An aspartate on a β-strand marks this site on an archaeal RelE/ParE family toxin from a type II toxin-antitoxin system. The binder is a nanobody, numbered sequentially along its chain. All structures are models, and every verdict rests on a computed assessment of the interface, with no affinity measured.

Target sequence: MTYDLYETDKAEKSRKRLEKGGTHIKKSIRKAYEKLSQNPEFGTTFLEGTLRGKRRLKFMGNRLRITFAICEQCRSLGHKELNNCHDCERIPNKAIKIFDVFFRGRGY

Starting nanobody: EVQLVESGGGLVQTGDSLRLSCAASGSTVGTNPMAWFRQAPGKQRELVARVTKDGSTEYADFAKVRFTISRDTAKQTVYLQMSSLRPEDTAVYYCAVREWVLAYWGQGTQVTVSS

Here is the predicted structure of the unmutated complex.
């Protein structure tokens, strides 16, 4: 019942930079990643406009955001062209693509 | 951070042997579960063989007799020795590792077995 997470290069860099901000931030991101691995739909919403095709999780008191896609839904909803992952064919349906991790007001 | 580079694929004939290698760089590849998967055109990706953290191995039924997975932890490399190759083994072979909830795949190496 768990999803494996696949980060873009941008998401990996962003996560590592944020984690340098302290143990509290690192633990919060870790908890958010585990939450997405276990239950990516609950408490998340689809985005609109230029981010159409992506979902968002807000965490750490609404200060932090993750943008991501559930790969099976991305494919079935026709969002593949919007997200344009170069490695899509190698990623299984039971997977999450993480596009970015960021503070409110920075990553959109 | 974690990078996987597969090698050893190519065009071979029925009955040939081939050894695939997957060199990993990054953190704890020697202790993480690693696996080989394959995907033939028009088919779903399927497990070929897996080596767990404790060194135990698992094989798909089609691979149990003909294929051997091994790991060289000093070189951060996992191997797939394939023997008695058949046309139905034609596929792109992928190496994979899981670190925590994050998963990594290589770009794959093509194995083509002609009759």
């Amino acid at each position: 019942m768990t999803y494996d997470l696949y980060e873009t290069d941008k998401a990996e860099k962003s996560r590592k930079r944020l984690e340098k901000g302290g143990t509290h931030i690192k633990k919060s991101i870790r908890k958010a990643y585990e939450k997405l691995s276990q239950n990516p739909e609950f408490g998340t919403t689809f985005l609109e406009g230029t981010l159409r095709g992506k979902r968002r999780l807000k965490f750490m008191g609404n200060r932090l955001r993750i943008t991501f896609a559930i790969c099976e839904q991305c494919r079935s909803l026709g969002h593949k062209e919007l997200n344009n992952c170069h490695d899509c064919e190698r990623i299984p349906n039971k997977a999450i693509k993480i596009f970015d991790v960021f503070f409110r007001g920075r990553g959109y | 951070e974690v990078q996987l580079v597969e090698s050893g694929g190519g065009l071979v004939q029925t009955g040939d042997s081939l050894r695939l290698s997957c060199a990993a760089s990054g953190s704890t590849v020697g202790t993480n579960p690693m696996a080989w998967f394959r995907q033939a055109p028009g088919k779903q990706r399927e497990l070929v063989a897996r080596v767990t953290k404790d060194g135990s191995t698992e094989y798909a039924d089609f691979a149990k007799v003909r294929f051997t997975i091994s790991r060289d932890t000093a070189k951060q490399t996992v191997y797939l020795q394939m023997s008695s190759l058949r046309p139905e083994d034609t596929a792109v072979y992928y190496c994979a590792v899981r670190e925590w909830v994050l998963a990594y795949w290589g770009q794959g190496t093509q194995v083509t077995v002609s009759s």

Initially, the binder's CDR3 loop follows the target strand from Asp4 to Glu7 and reaches the helix bearing Arg30 and Tyr33. Its framework meets the target near Arg90.

Round 1 changes tryptophan 100 to aspartate and valine 101 to glutamine, both in CDR3, and is predicted to be harmless. The tryptophan lay against the target's Arg30, Tyr33 and Glu34, whereas the aspartate forms a salt bridge with Arg30. The glutamine keeps the backbone hydrogen bond to target Leu5 and adds a bond to Ser37. Polar gains may offset lost packing. The starting design remains the incumbent.

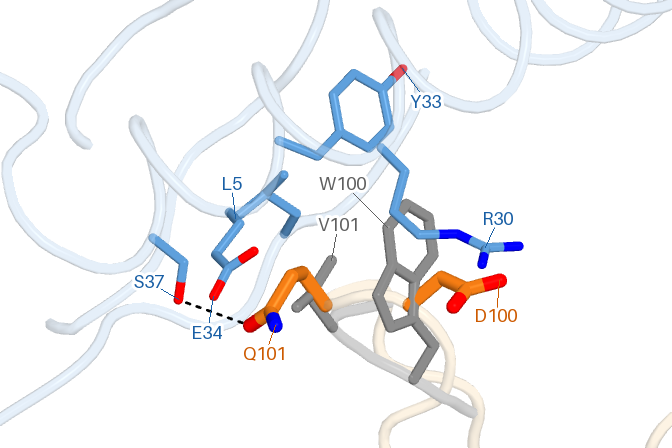
Tryptophan 100 to aspartate and valine 101 to glutamine near target Leu5, Arg30 and Tyr33, with old side chains gray, new ones orange and target residues blue. Throughout, dashed lines are the polar contacts of just the one model drawn; only those that persist from model to model count as bonds in the text.

In round 2, valine 101 to phenylalanine with alanine 103 to leucine is predicted to make little difference. The phenylalanine extends its packing to target Leu5 and Glu34, while the leucine still touches Asp4 and Tyr6 but loses the alanine's backbone bond to Leu5. The pose shifts, and neither mutation is kept.

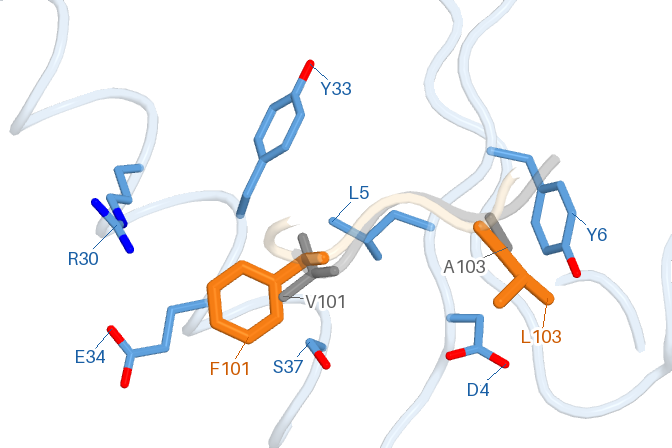
Valine 101 to phenylalanine and alanine 103 to leucine beside target Leu5, Tyr6 and Tyr33.

Round 3 pairs tryptophan 100 to glutamate with alanine 103 to phenylalanine, a combination predicted to be very harmful. Binder contacts with both helix and strand are altered at once, and no reliable pose emerges to show which matters.

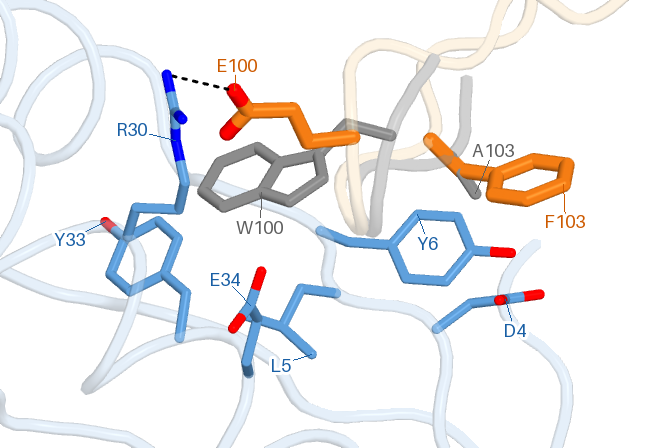
Tryptophan 100 to glutamate and alanine 103 to phenylalanine with target Asp4, Tyr6 and Tyr33.

Aspartate 54 to glycine, leucine 102 to tyrosine and alanine 103 to histidine, tried together in round 4, are predicted to be helpful. The tyrosine retains packing against target Glu7 and Tyr33 and hydrogen-bonds to Glu7 and Arg15. The histidine trades the backbone bond to Leu5 for a hydrogen bond to Asp4. Position 54, in CDR2, has no persistent contact either way. Polar rings plausibly suit this charged surface, though credit cannot be divided. All three mutations enter the incumbent.

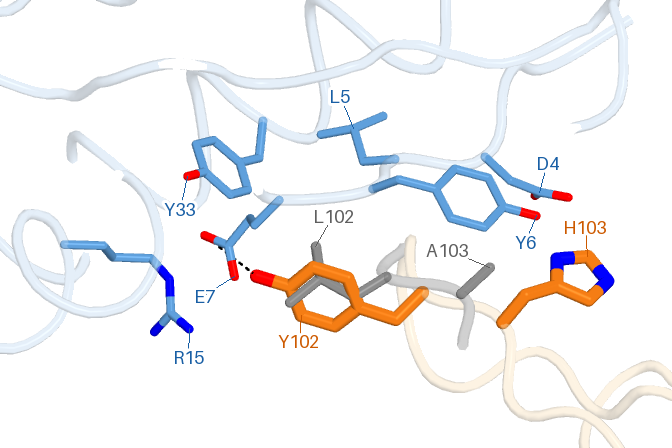
Leucine 102 to tyrosine and alanine 103 to histidine near target Asp4, Glu7 and Arg15.

Round 5, arginine 98 to proline, is predicted to be severely harmful. This CDR3 arginine pairs with target Asp4 and hydrogen-bonds to Thr2 and Ser37, but the variant cannot be placed with confidence. Proline removes the charge and constrains the backbone, and either could be responsible.

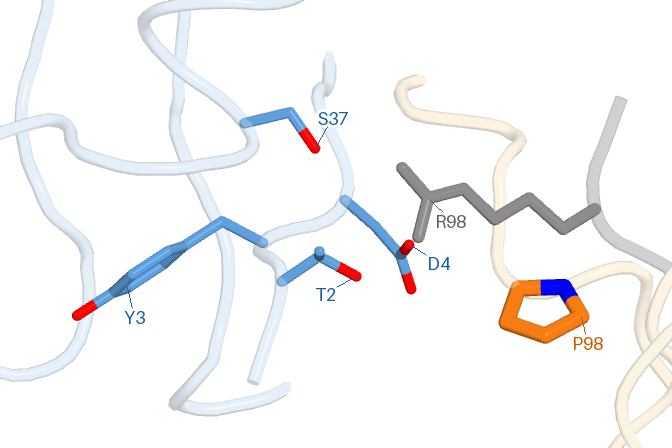
Arginine 98 to proline, laid onto the earlier pose, near target Thr2, Asp4 and Ser37.

Round 6 tries tryptophan 100 to glutamate alone, and the prediction is that it is very harmful. The ring's contacts with target Arg30, Tyr33 and Glu34 give way to an uncertain pose. Lost packing or repulsion from Glu34 may contribute, although round 1 tolerated a shorter acid here alongside Gln101.

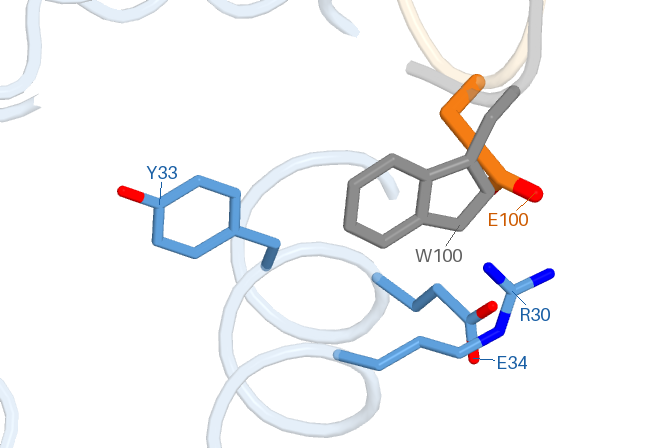
Tryptophan 100 to glutamate, laid onto the earlier pose, by target Arg30, Tyr33 and Glu34.

Tyrosine 102 to arginine is predicted to be helpful in round 7. The tyrosine's contacts with target Glu7, Arg15 and Tyr33 yield to a salt bridge with Glu12, despite the like-charged Lys16 nearby. Binder neighbours also adjust: Trp100 reaches Arg15, Val101 meets Glu7, and His103 bonds to the Leu5 backbone. The gain may come from this reseating as much as from the charge. Arg102 is carried forward.

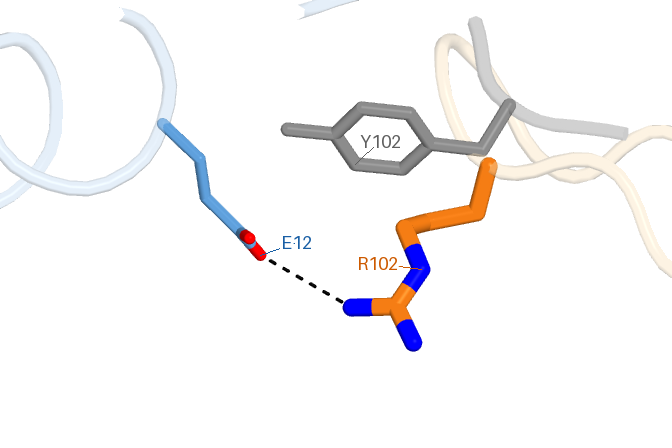
Tyrosine 102 to arginine beside target Glu12, with the old binder laid onto the new pose.

Round 8 combines arginine 50 to glutamine, arginine 102 to leucine and histidine 103 to phenylalanine, and is predicted to do great harm. In the incumbent, Arg50 of CDR2 pairs with target Asp4, Arg102 pairs with Glu12, and His103 bonds to Leu5. Removing these polar groups together may be why no dependable pose remains.

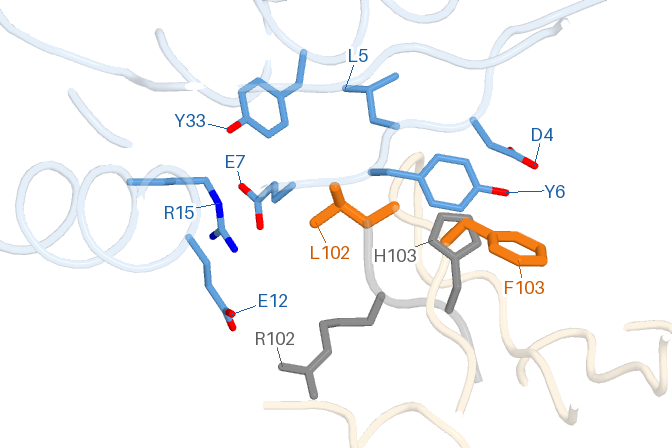
Arginine 102 to leucine and histidine 103 to phenylalanine near target Asp4, Leu5 and Glu12.

For round 9, arginine 50 to asparagine, tryptophan 100 to aspartate and histidine 103 to valine are predicted to be highly harmful. The binder leaves its contacts with target Asp4, Tyr6 and Tyr33 for a different pose. Asn50 only grazes the Glu41 region, Asp100 lies by Phe59, and Val103 meets Phe42. Too little seems left to hold the original placement.

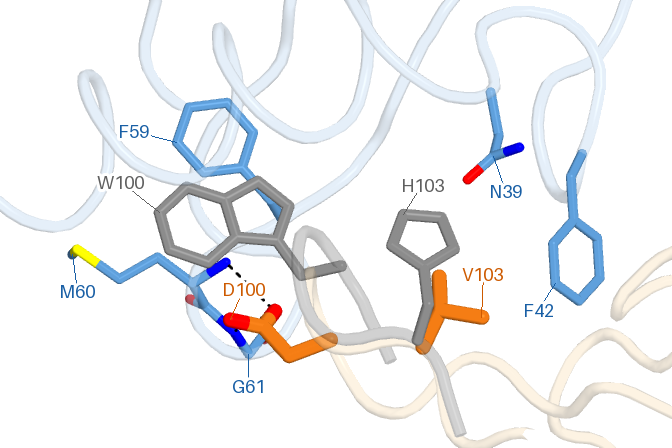
Tryptophan 100 to aspartate and histidine 103 to valine near target Phe42 and Phe59, with the old binder laid onto the new pose.

Round 10 introduces tryptophan 100 to valine and arginine 102 to tryptophan, predicted to be very harmful. The valine touches the same target residues as before, but Trp102 abandons Glu12 for Asp4 and the Leu5 backbone. Binder Arg98 and His103 lose their hold on Asp4, suggesting that the new ring displaces them.

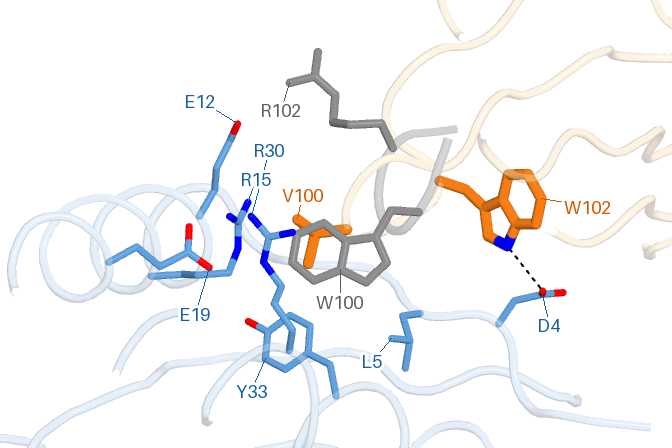
Tryptophan 100 to valine and arginine 102 to tryptophan among target Asp4, Leu5, Glu12 and Tyr33.

Round 11 changes proline 33 to aspartate in CDR1 and threonine 52 to valine in CDR2, and is predicted to be helpful. Neither binder position touches the target consistently, before or after, so contacts do not explain the result. Both mutations join the incumbent.

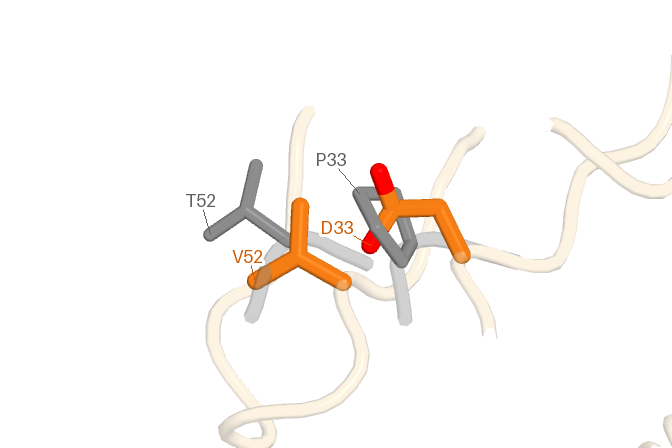
Proline 33 to aspartate and threonine 52 to valine, with no target residue close enough to draw.

Reverting histidine 103 to alanine in round 12 is predicted to be harmful. The methyl group still meets target Tyr6, but packing on Asp4 and the bond to the Leu5 backbone disappear. Binder Arg98 picks up contacts along that strand, apparently without making up the loss. This single mutation shows that the histidine contributes here.

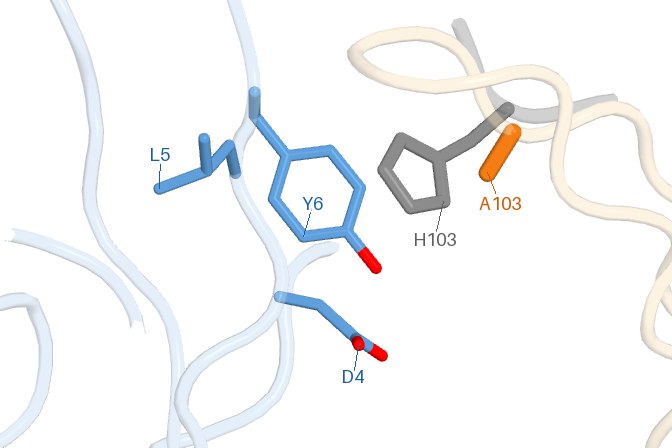
Histidine 103 to alanine against target Asp4, Leu5 and Tyr6.

Arginine 102 to threonine, in round 13, is predicted to be harmless. The salt bridge to target Glu12 goes, and the threonine makes no lasting contact. That bridge therefore looks dispensable, which favors reseating as the explanation for round 7. The incumbent keeps its arginine.

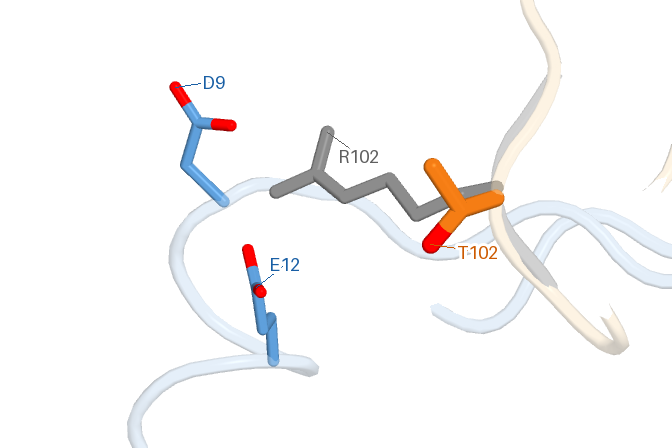
Arginine 102 to threonine near target Asp9 and Glu12.

In round 14, valine 101 to leucine plus arginine 102 to tryptophan is predicted to be strongly harmful. The leucine loses target Glu7, while the tryptophan leaves Glu12 to lie against Glu7 and Tyr33. Binder Trp100 loses Arg15, and His103 exchanges its Leu5 bond for one to Asp4. The added bulk seems to undo the seating gained in round 7.

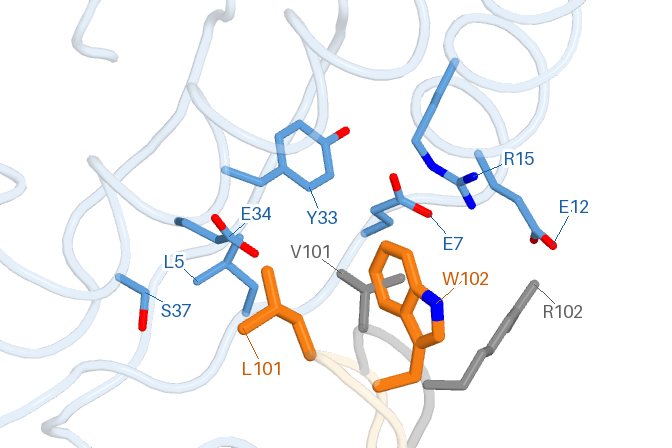
Valine 101 to leucine and arginine 102 to tryptophan near target Glu7, Arg15 and Tyr33.

Round 15 makes valine 101 to isoleucine and histidine 103 to glutamine, with a very harmful predicted effect. The isoleucine preserves contact with target Leu5, Glu7 and Tyr33, but the glutamine keeps only Tyr6, giving up Asp4 and the Leu5 bond. This echoes round 12, though the isoleucine may share the blame.

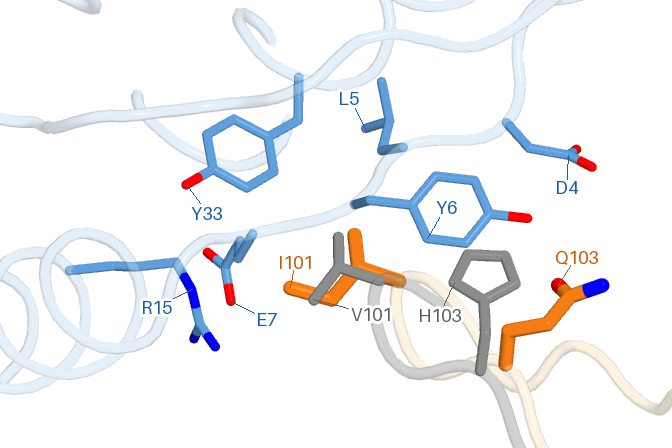
Valine 101 to isoleucine and histidine 103 to glutamine along target Asp4 to Glu7.

Arginine 98 to glutamine, arginine 102 to lysine and histidine 103 to tyrosine make up round 16 and are predicted to be harmful. The lysine maintains the bridge to target Glu12. However, the glutamine merely brushes Asp4, and the tyrosine keeps Tyr6 while losing Asp4 and Leu5. A looser grip on the strand is the likely cost.

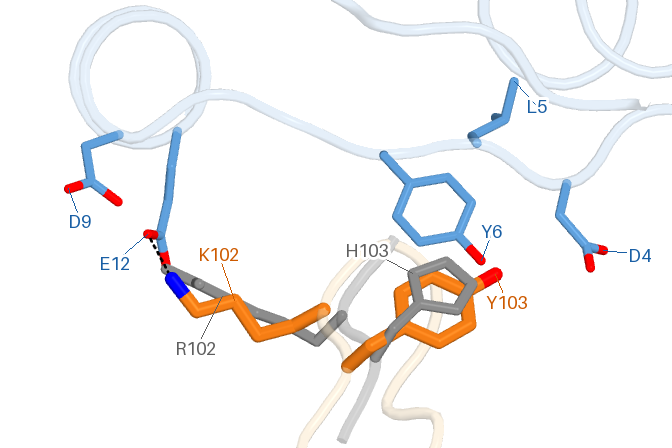
Arginine 102 to lysine and histidine 103 to tyrosine near target Asp4, Tyr6 and Glu12.

Round 17 brings arginine 50 to lysine, arginine 102 to lysine and histidine 103 to phenylalanine, together predicted to be very harmful. The lysines preserve the bridges to target Asp4 and Glu12, and the phenylalanine still rests on Asp4 and Tyr6. Its ring cannot hydrogen-bond, and the link to Leu5 is lost, although that may not explain so large a drop.

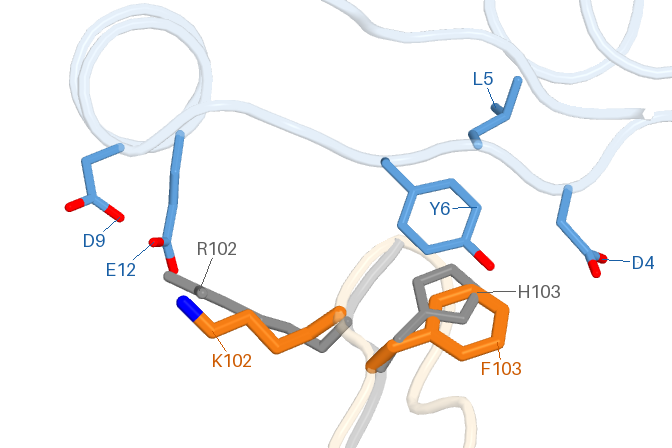
Arginine 102 to lysine and histidine 103 to phenylalanine beside target Leu5, Tyr6 and Glu12.

The best design is the incumbent from round 11, carrying Asp33, Val52, Gly54, Arg102 and His103. It is predicted to be far better than the start, with a confidently modelled interface.

Final nanobody: EVQLVESGGGLVQTGDSLRLSCAASGSTVGTNDMAWFRQAPGKQRELVARVVKGGSTEYADFAKVRFTISRDTAKQTVYLQMSSLRPEDTAVYYCAVREWVRHYWGQGTQVTVSS

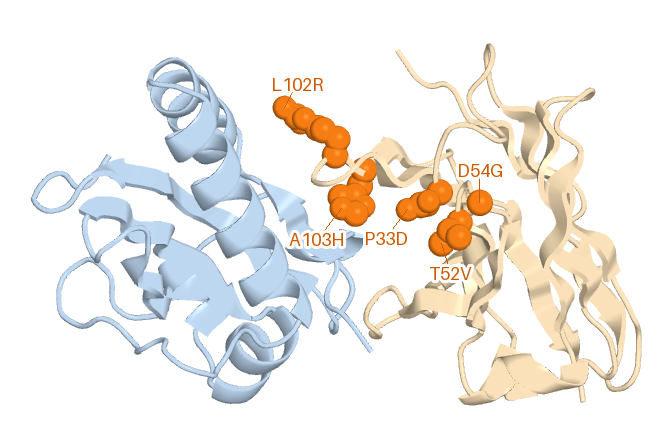
The final complex, with the target pale blue, the binder pale orange and side chains that differ from the start as orange spheres.

The predictions favor a binder that grips the target strand around Asp4. Arg50 and Arg98 supply positive charge there, and every variant replacing either fares worse, although Arg50 is never changed alone. Binder position 103 favors histidine, which both packs against Asp4 and Tyr6 and bonds to the Leu5 backbone. Trp100 provides a broad ring for the target's Arg15, Arg30 and Tyr33, while compact Val101 fits against Leu5, Glu7 and Tyr33. Binder position 102 accepts arginine or threonine. The framework's Phe37, Gln39, Gln44 and Arg45 contact the target around Cys88 to Pro92, but remain untested.

On the binder, the models argue against proline at 98, glutamate at 100 and replacing His103. Tryptophan at 102 also looks risky, though it appears only in combination.